Scientist: Our target is a phosphopantetheine-binding protein from Methylosinus, and the site poses an awkward problem. Its helices offer a greasy patch of valine, methionine and leucine, but glutamates sit beside it and a loop with an exposed tyrosine runs along the edge. A binder has to bury oil and answer negative charge within a few ångströms. Here is the protein.
Target sequence: MADDPQEKAKLVEEIIEVIAAEGMVDRTKVTPDATIESLDLKSVDIVMILTALEEKFNVYIPMDGSLQDAKTVEALIGAIAEYVMKEREKQ

Scientist: The starting binder is an antibody Fv, heavy chain (H:) and light chain (L:), each numbered sequentially along the chain shown.
Starting sequences: VH: QVQLQQSGPELVRPGASVKMSCKASGYTFTDYNMHWVKQRPGQALEWIGMIDPKSGGTTLNQKFRGKATLNVDKSSNTAYMQLSSLTSEDSAVYYCARMRLKKDYWGQGTTLTVSS VL: DIQMTQSPASLSASVGETVTITCRASENIGWRITWYQQKQGKSPQLLVYNILILKEGVPSRFSGSGSGTQFSLKINSLQPEDFGGYFCQHADLYTATFGGGTKLEVK

Co-folded model of the target and the binder:
Amino acid sequence: MADDPQEKAKLVEEIIEVIAAEGMVDRTKVTPDATIESLDLKSVDIVMILTALEEKFNVYIPMDGSLQDAKTVEALIGAIAEYVMKEREKQ
Amino acid sequence: QVQLQQSGPELVRPGASVKMSCKASGYTFTDYNMHWVKQRPGQALEWIGMIDPKSGGTTLNQKFRGKATLNVDKSSNTAYMQLSSLTSEDSAVYYCARMRLKKDYWGQGTTLTVSS
Amino acid sequence: DIQMTQSPASLSASVGETVTITCRASENIGWRITWYQQKQGKSPQLLVYNILILKEGVPSRFSGSGSGTQFSLKINSLQPEDFGGYFCQHADLYTATFGGGTKLEVK
Repeated sequence: MADDPQEKAKLVEEIIEVIAAEGMVDRTKVTPDATIESLDLKSVDIVMILTALEEKFNVYIPMDGSLQDAKTVEALIGAIAEYVMKEREKQ
Repeated sequence: QVQLQQSGPELVRPGASVKMSCKASGYTFTDYNMHWVKQRPGQALEWIGMIDPKSGGTTLNQKFRGKATLNVDKSSNTAYMQLSSLTSEDSAVYYCARMRLKKDYWGQGTTLTVSS
Repeated sequence: DIQMTQSPASLSASVGETVTITCRASENIGWRITWYQQKQGKSPQLLVYNILILKEGVPSRFSGSGSGTQFSLKINSLQPEDFGGYFCQHADLYTATFGGGTKLEVK
């Protein structure tokens, strides 16, 4: 149940939409190998994106090594998706 | 709407104990930790601790270990704090609060006066 | 254990002035800083969370900034209702720590 591939794929798509909307980035440029730098996302954009994700999914996203080490959009999305799926299991 | 309704003011003698309550409504009580905060007149807010209402697990500020005991009653959506061995330094307003993002809510405060 | 050092402890200013209140964390706290306003005799009210995000209904003359260990709350063009107490706070799911507070008084 926690590892449903269709649920994860849907969640990843929702996260991409938030990144594009809050970061004011062309959705087509939000590719797996894109980086925070390549999308021209500043520190303020990251805070806005993370805050919007926490609100959308009603979760707490901790500042830990997975998020701190993420250099690509794929790594960042993966870390966020993992937290959201774990929080849904507790509910 | 979310509300945190705290018990009324307390006047107690030094050396006694007091138990105050915080009744939550308008949300799922077990989904959010409950925090307790002390504020002496004209002074800063001081974090006492928190309790996870789902598990009953607590985290206390080291300063309040042995002073404060936190509990919940899930059936009544009520958090409790007991303060023991009261001294005049315990005279303050005590708040309960739900502290999560923009979804923070504070009770109205309970005034404790420890008087000889 | 994280400590928050807030300054100044008190501040006198006139309506229309711009003021800045600062908080320093004893270690890197990421983005988890919150600012509260507290009127005398009232419980704290959320102003700003996650460094820079205003709670719904908070006037745009309030702004937060900072990163890592150094954070600020700025109030542009002070209004009469802005005088009172201000506190910064860091919290995670398990713990919270408040700054010492700033009393903003009319000059």

Colleague: One caution first: the structures and the binding effects are all computed, and however plausible they look, nobody has measured them. Each round is compared with the parent sequence, meaning the best design so far.

Scientist: Start with L:tryptophan 31 to phenylalanine in CDR-L1, with L:leucine 52 to phenylalanine in CDR-L2. L:Trp31 packs against the target's Val47, Leu50 and Met63; L:Leu52 covers its Val44 and Val47. Is complex formation favoured or disfavoured?

Colleague: Favoured, by prediction, and plainly so. Both mutations enter the parent sequence. L:Phe31 keeps all three of the tryptophan's contacts, and L:Phe52 adds target Met48 to its two valines. The larger greasy side chain at 52 may help, though the pair was only tried together.

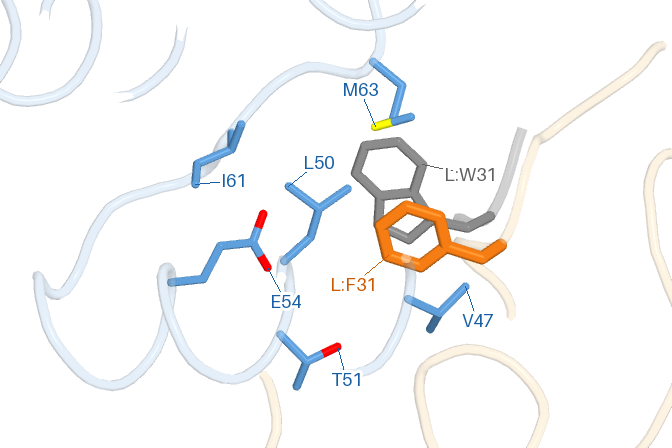
L:tryptophan 31 to phenylalanine near target Val47, Leu50 and Met63, with the old side chain gray, the new one orange and the target's residues blue. The close-ups each come from a single predicted structure, whose polar contacts are dashed; the text goes by what most predictions agree on, which may be fewer bonds.

Scientist: Now two CDR-L2 mutations: L:phenylalanine 52 to isoleucine and L:isoleucine 53 to serine. L:Phe52 lies on target Val44, Val47 and Met48, while L:Ile53 rests on Met48 and Thr51. What would you expect against the target?

Colleague: Expect much weaker binding, according to the model. The parent sequence stands. The variant's placement is too uncertain to read new contacts from. Serine is small and polar, so it probably suits the neighbourhood of Met48 poorly, but the isoleucine changed in the same round.

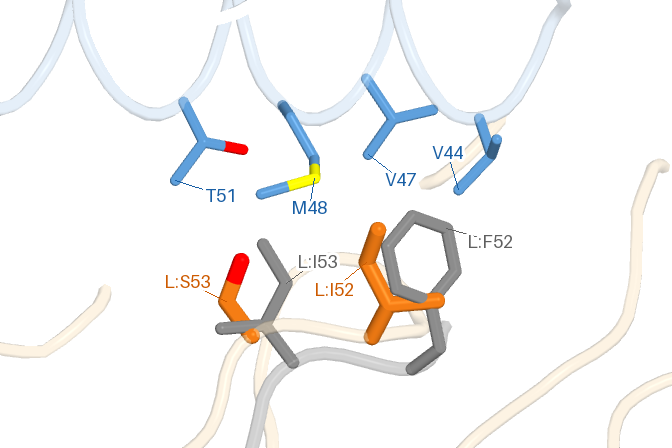
L:phenylalanine 52 to isoleucine and L:isoleucine 53 to serine, near target Val44, Val47, Met48 and Thr51.

Scientist: Next, L:phenylalanine 31 to lysine, with L:phenylalanine 52 back to leucine. In the parent, L:Phe31 touches target Val47, Leu50 and Met63, and L:Phe52 touches Val44, Val47 and Met48. What's the binding verdict?

Colleague: Unfavorable, with a large predicted loss, so neither is kept. Again the model settles on no trustworthy pose. Leucine 52 was already present in the starting design, so the likelier burden is lysine's charge placed against a greasy surface. That is an inference, since no variant separates the two.

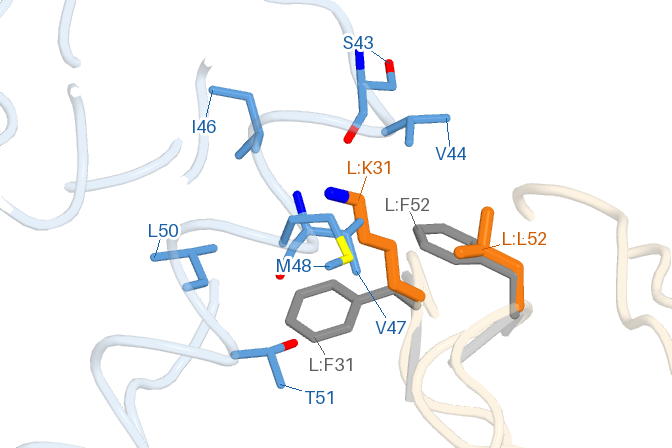
L:phenylalanine 31 to lysine and L:phenylalanine 52 to leucine, laid onto the earlier design's pose, near target Val44, Val47, Met48 and Leu50.

Scientist: Consider L:arginine 32 to phenylalanine in CDR-L1, plus L:isoleucine 53 to phenylalanine. L:Arg32 makes a salt bridge with the target's Glu54, packs on Tyr60 and hydrogen-bonds to the backbone of Ile61. L:Ile53 sits on Met48 and Thr51. Is binding preserved, improved or reduced?

Colleague: Reduced, and heavily, in the predictions. The parent sequence is unchanged. No reliable contacts can be given for either new side chain. Phenylalanine has no charge with which to answer Glu54, which probably hurts; how much the bulkier residue at 53 adds is unknown.

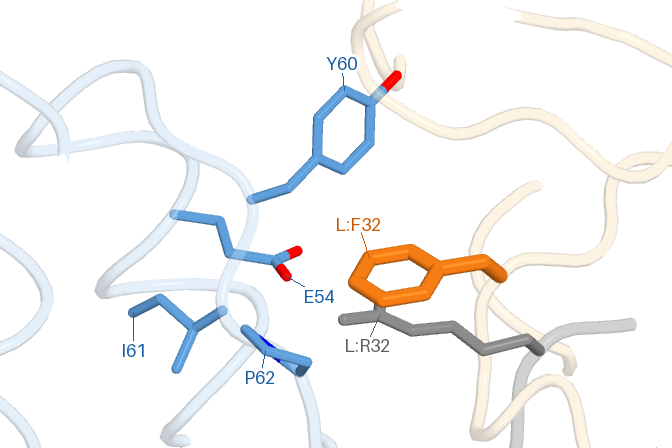
L:arginine 32 to phenylalanine near target Glu54, Tyr60 and Ile61.

Scientist: Then L:arginine 32 to asparagine with L:phenylalanine 52 to tyrosine. The arginine has that salt bridge to Glu54 and its contacts at Tyr60 and Ile61; the phenylalanine covers Val44, Val47 and Met48. Does this pair render the binder less effective?

Colleague: Yes, less effective, the model predicts, though the drop is not among the large ones. Neither mutation is carried forward. L:Asn32 keeps only a hydrogen bond to target Tyr60, and L:Tyr52 still covers both valines but not Met48. H:Arg100 also loses its hydrogen bond to the backbone of Val59. Losing the charge pair with Glu54 is a likely contributor.

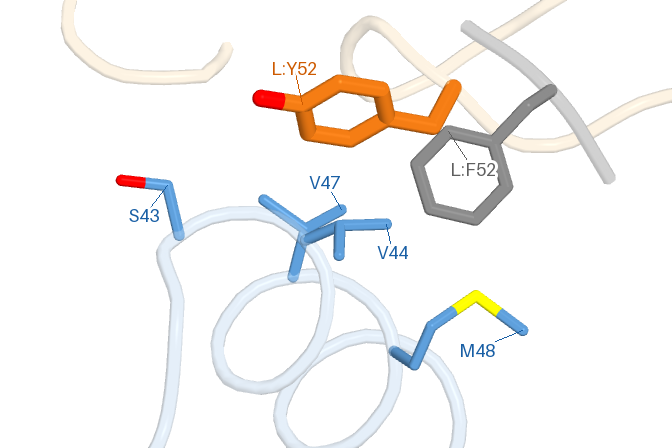
L:phenylalanine 52 to tyrosine near target Val44, Val47 and Met48.

Scientist: Move to L:tyrosine 49 to glycine, a framework position, with L:isoleucine 53 to leucine. L:Tyr49 hydrogen-bonds to the target's Glu55, and L:Ile53 packs on Met48 and Thr51. Is complex formation favoured or disfavoured?

Colleague: Strongly disfavoured, as computed, and the parent sequence stays. L:Gly49 has no lasting contact with the target, and L:Leu53 keeps Thr51 but not Met48. H:Arg100 picks up a hydrogen bond to Asn58, evidently not enough to compensate. Glycine has no side chain to reach Glu55, which may explain part of the loss.

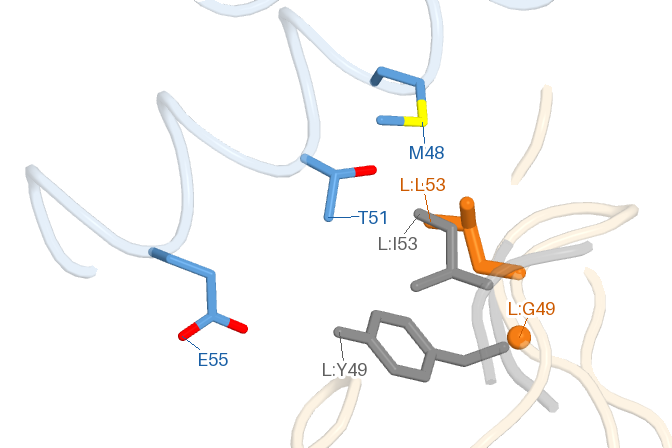
L:isoleucine 53 to leucine and L:tyrosine 49 to glycine, near target Met48, Thr51 and Glu55.

Scientist: What about L:phenylalanine 52 to valine together with L:aspartate 92 to tryptophan in CDR-L3? The phenylalanine covers Val44, Val47 and Met48, and the aspartate packs on target Tyr60. What would you expect?

Colleague: Expect far weaker binding, on the model's evidence. Both are dropped. The pose is too unsure to say where either side chain goes. Valine is much smaller than phenylalanine and probably fills less of the greasy patch, but the bulky tryptophan could equally be at fault.

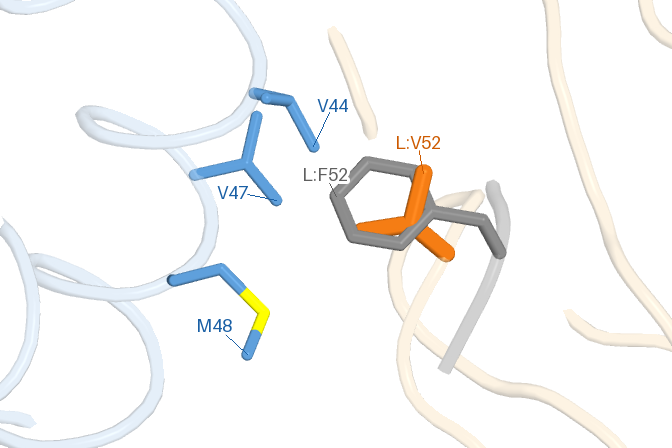
L:phenylalanine 52 to valine near target Val44, Val47 and Met48.

Scientist: A round across both chains: H:leucine 101 to valine in CDR-H3, and L:phenylalanine 31 to leucine. H:Leu101 only grazes target Glu54 and Glu55 in the parent, whereas L:Phe31 is well packed on Val47, Leu50 and Met63. What's the verdict?

Colleague: Unfavorable, with a steep predicted fall. The parent sequence remains as it was. No dependable contacts emerge for the new residues. Both replacements are smaller, so lost packing is a reasonable guess, without saying which one matters more.

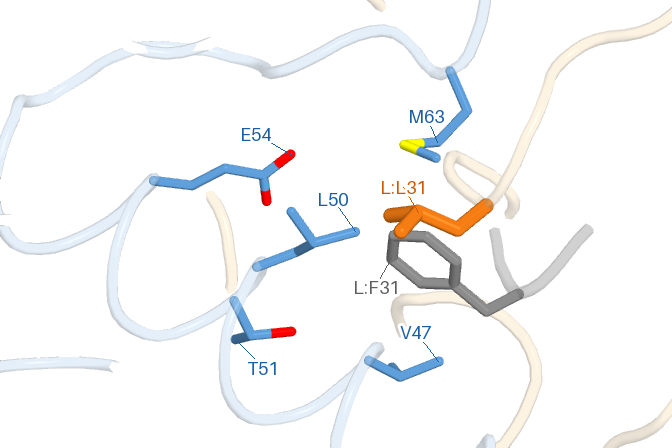
L:phenylalanine 31 to leucine near target Val47, Leu50 and Met63.

Scientist: Back to the charged edge: L:arginine 32 to tyrosine with L:tyrosine 49 to lysine. The first gives up the salt bridge to Glu54; the second replaces the tyrosine that hydrogen-bonds to Glu55. Is binding preserved, improved or reduced?

Colleague: Reduced, in the model's estimate, by a moderate step. Neither mutation is retained. L:Tyr32 is a fair mimic: it hydrogen-bonds to Glu54 and to the backbone of Ile61, and packs on Glu54 and Tyr60. L:Lys49, though, finds no steady partner, and L:Phe52 loses Met48. An uncharged tyrosine cannot replace the salt bridge, which may be part of the cost.

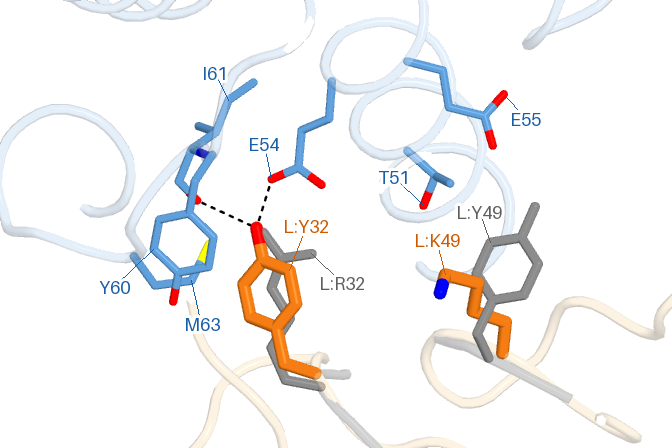
L:arginine 32 to tyrosine and L:tyrosine 49 to lysine, near target Glu54, Glu55, Tyr60 and Ile61.

Scientist: L:phenylalanine 52 to isoleucine returns, now with L:alanine 91 to phenylalanine in CDR-L3. L:Phe52 has its usual Val44, Val47 and Met48; L:Ala91 only brushes Tyr60. Does the pair make the binder less effective?

Colleague: Yes, less effective by prediction, though not drastically. The parent sequence holds. L:Ile52 keeps all three contacts, and L:Phe91 touches Tyr60 no more firmly than alanine did. L:Arg32 gains a hydrogen bond to Tyr60 and L:Tyr49 packs on Thr51, while H:Arg100 loses the backbone of Val59. These mixed changes don't really explain the result.

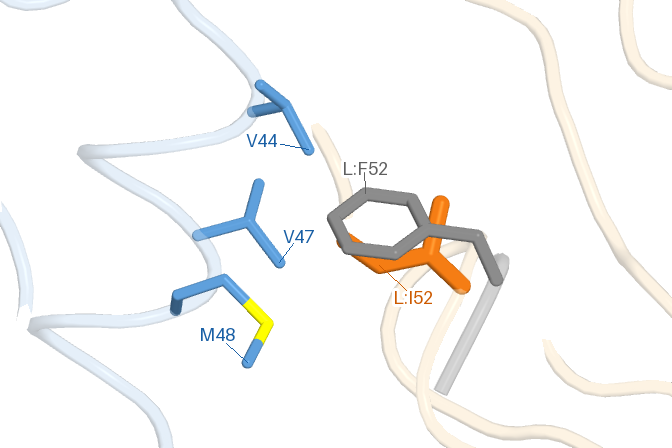
L:phenylalanine 52 to isoleucine near target Val44, Val47 and Met48.

Scientist: Take H:tyrosine 32 to phenylalanine in CDR-H1, with L:phenylalanine 31 to leucine again. H:Tyr32 has only a glancing contact with target Asn58; L:Phe31 packs on Val47, Leu50 and Met63. Is formation of the complex favoured or disfavoured?

Colleague: Disfavoured, and by a wide predicted margin, so both are set aside. This time the contacts are readable. H:Phe32 still just skims Asn58, and L:Leu31 keeps Val47 and Met63 but loses Leu50. Elsewhere there are gains: H:Arg100 to the backbone of Asn58, H:Leu101 on Tyr60, L:Tyr49 on Thr51. Leucine is greasy but not aromatic, so position 31 may want a ring.

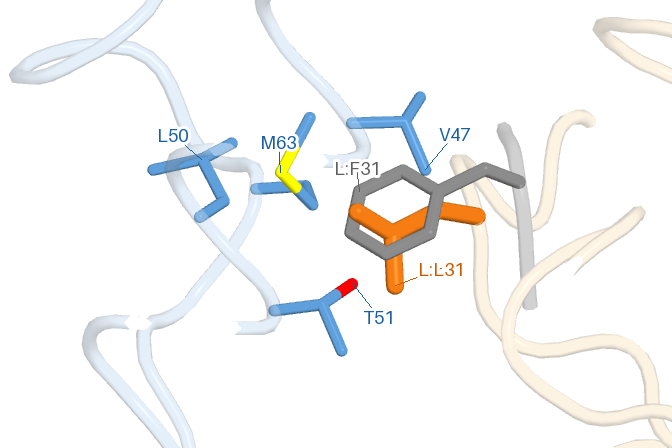
L:phenylalanine 31 to leucine near target Val47, Leu50 and Met63.

Scientist: L:arginine 32 to tyrosine once more, this time with L:tyrosine 49 to histidine. The parent residues are the ones that meet Glu54, Tyr60 and Ile61, and Glu55. What would you expect?

Colleague: Expect much weaker binding, if the model is right. The parent sequence is kept. No pose is firm enough to describe. Loss of the arginine's charge opposite Glu54 probably counts again, but histidine's share can't be isolated.

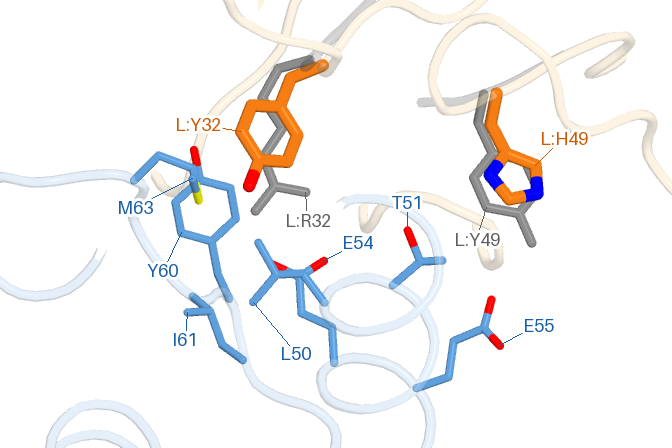
L:arginine 32 to tyrosine and L:tyrosine 49 to histidine, laid onto the earlier design's pose, near target Glu54, Glu55, Tyr60 and Ile61.

Scientist: Now two residues that make no steady contact with the target: H:aspartate 104 to asparagine in CDR-H3, and L:glycine 30 to phenylalanine in CDR-L1. What's the binding verdict?

Colleague: Favorable: much stronger binding is predicted. Both mutations join the parent sequence. L:Phe30 now packs on the target's Met63, while H:Asn104 still touches nothing steadily. H:Leu101 gains packing on Glu55, and H:Lys102 loses its salt bridge there. The added greasy contact at Met63 is a plausible reason, but the asparagine may contribute too.

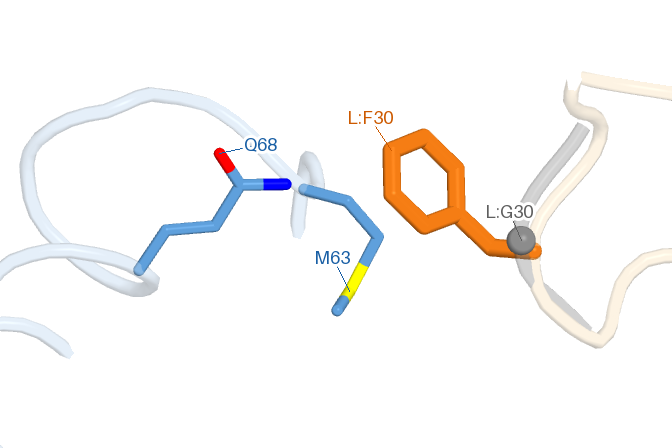
L:glycine 30 to phenylalanine near target Met63 and Gln68.

Scientist: On that new parent, L:tyrosine 49 to lysine with L:asparagine 50 to phenylalanine in CDR-L2. L:Tyr49 hydrogen-bonds to Glu55 and L:Asn50 to Thr51. Is binding preserved, improved or reduced?

Colleague: Reduced, with a large computed loss. Neither goes forward. The new contacts can't be placed with any confidence. Phenylalanine cannot hydrogen-bond to Thr51 through its side chain, a likely cost, though the lysine came with it.

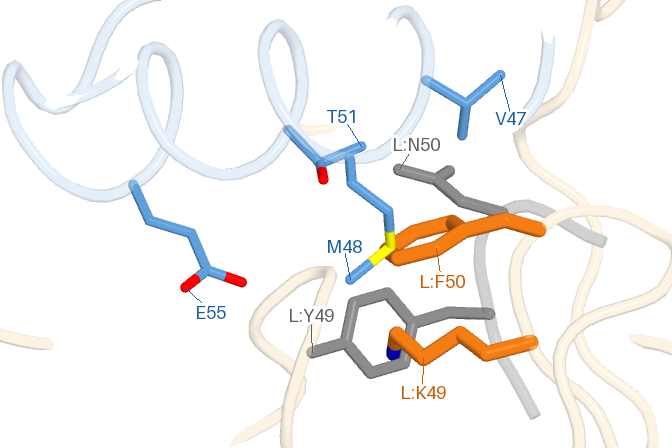
L:asparagine 50 to phenylalanine and L:tyrosine 49 to lysine, near target Met48, Thr51 and Glu55.

Scientist: And L:tyrosine 49 to glycine with L:phenylalanine 52 to asparagine? One holds Glu55 by a hydrogen bond; the other covers Val44, Val47 and Met48. Is the binder less effective for it?

Colleague: Yes, far less effective, the predictions say, and the parent sequence stands. L:Gly49 has no steady contact and L:Asn52 barely reaches Val44. H:Leu101 gains a backbone hydrogen bond to Glu55 but loses its packing on Glu54 and Glu55. Polar asparagine is probably a poor cover for a greasy patch.

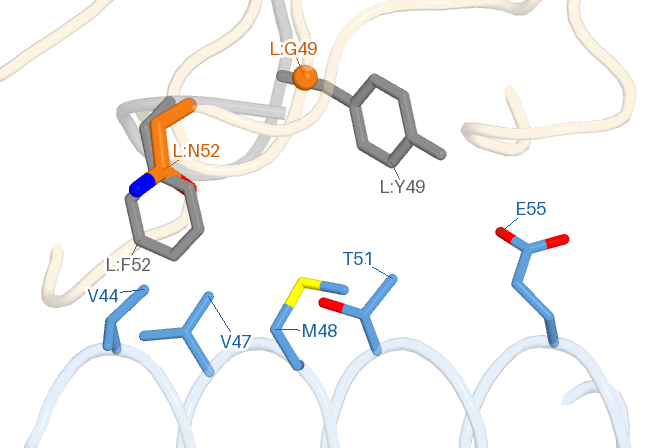
L:phenylalanine 52 to asparagine and L:tyrosine 49 to glycine, near target Val44, Val47, Met48 and Glu55.

Scientist: So which design ends up on top?

Colleague: The one carrying H:asparagine 104 and L:phenylalanines 30, 31 and 52, predicted to bind far better than the start.
Final sequences: VH: QVQLQQSGPELVRPGASVKMSCKASGYTFTDYNMHWVKQRPGQALEWIGMIDPKSGGTTLNQKFRGKATLNVDKSSNTAYMQLSSLTSEDSAVYYCARMRLKKNYWGQGTTLTVSS VL: DIQMTQSPASLSASVGETVTITCRASENIFFRITWYQQKQGKSPQLLVYNIFILKEGVPSRFSGSGSGTQFSLKINSLQPEDFGGYFCQHADLYTATFGGGTKLEVK

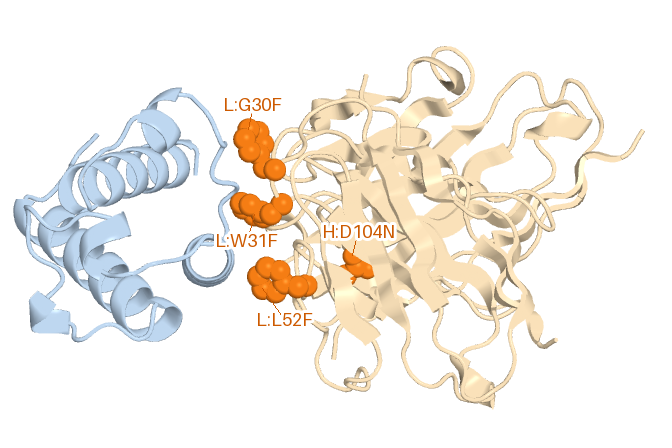
The whole final complex, target pale blue and binder pale orange, with the side chains that differ from the start as orange spheres.

Scientist: What does this target want from a binder, then?

Colleague: The predictions favor aromatic, greasy side chains from the light chain. Phenylalanine does well at L:31, over Val47, Leu50 and Met63; lysine and leucine both came with large losses. At L:52, phenylalanine is favored over Val44, Val47 and Met48, and every round that replaced it fell. L:Phe30 adds cover on Met63.

Scientist: And around the polar edge?

Colleague: Keep arginine at L:32, where it meets Glu54, Tyr60 and Ile61; phenylalanine, asparagine and tyrosine all accompanied losses. Keep L:Tyr49 for Glu55 and L:Asn50 for Thr51. L:Ile53 also looks worth keeping, since serine, phenylalanine and leucine all came with large drops. On the heavy chain, H:Arg100 reaches the backbone of Glu54 and Val59, and H:Leu101 and H:Lys102 lie against the glutamates, but H:Arg100 and H:Lys102 were never varied.

Scientist: What should a designer avoid?

Colleague: Charged or small polar groups facing the greasy patch, and giving up the positive charge opposite Glu54. Hold all this loosely: every round changed two residues at once, so the blame within each pair is inferred.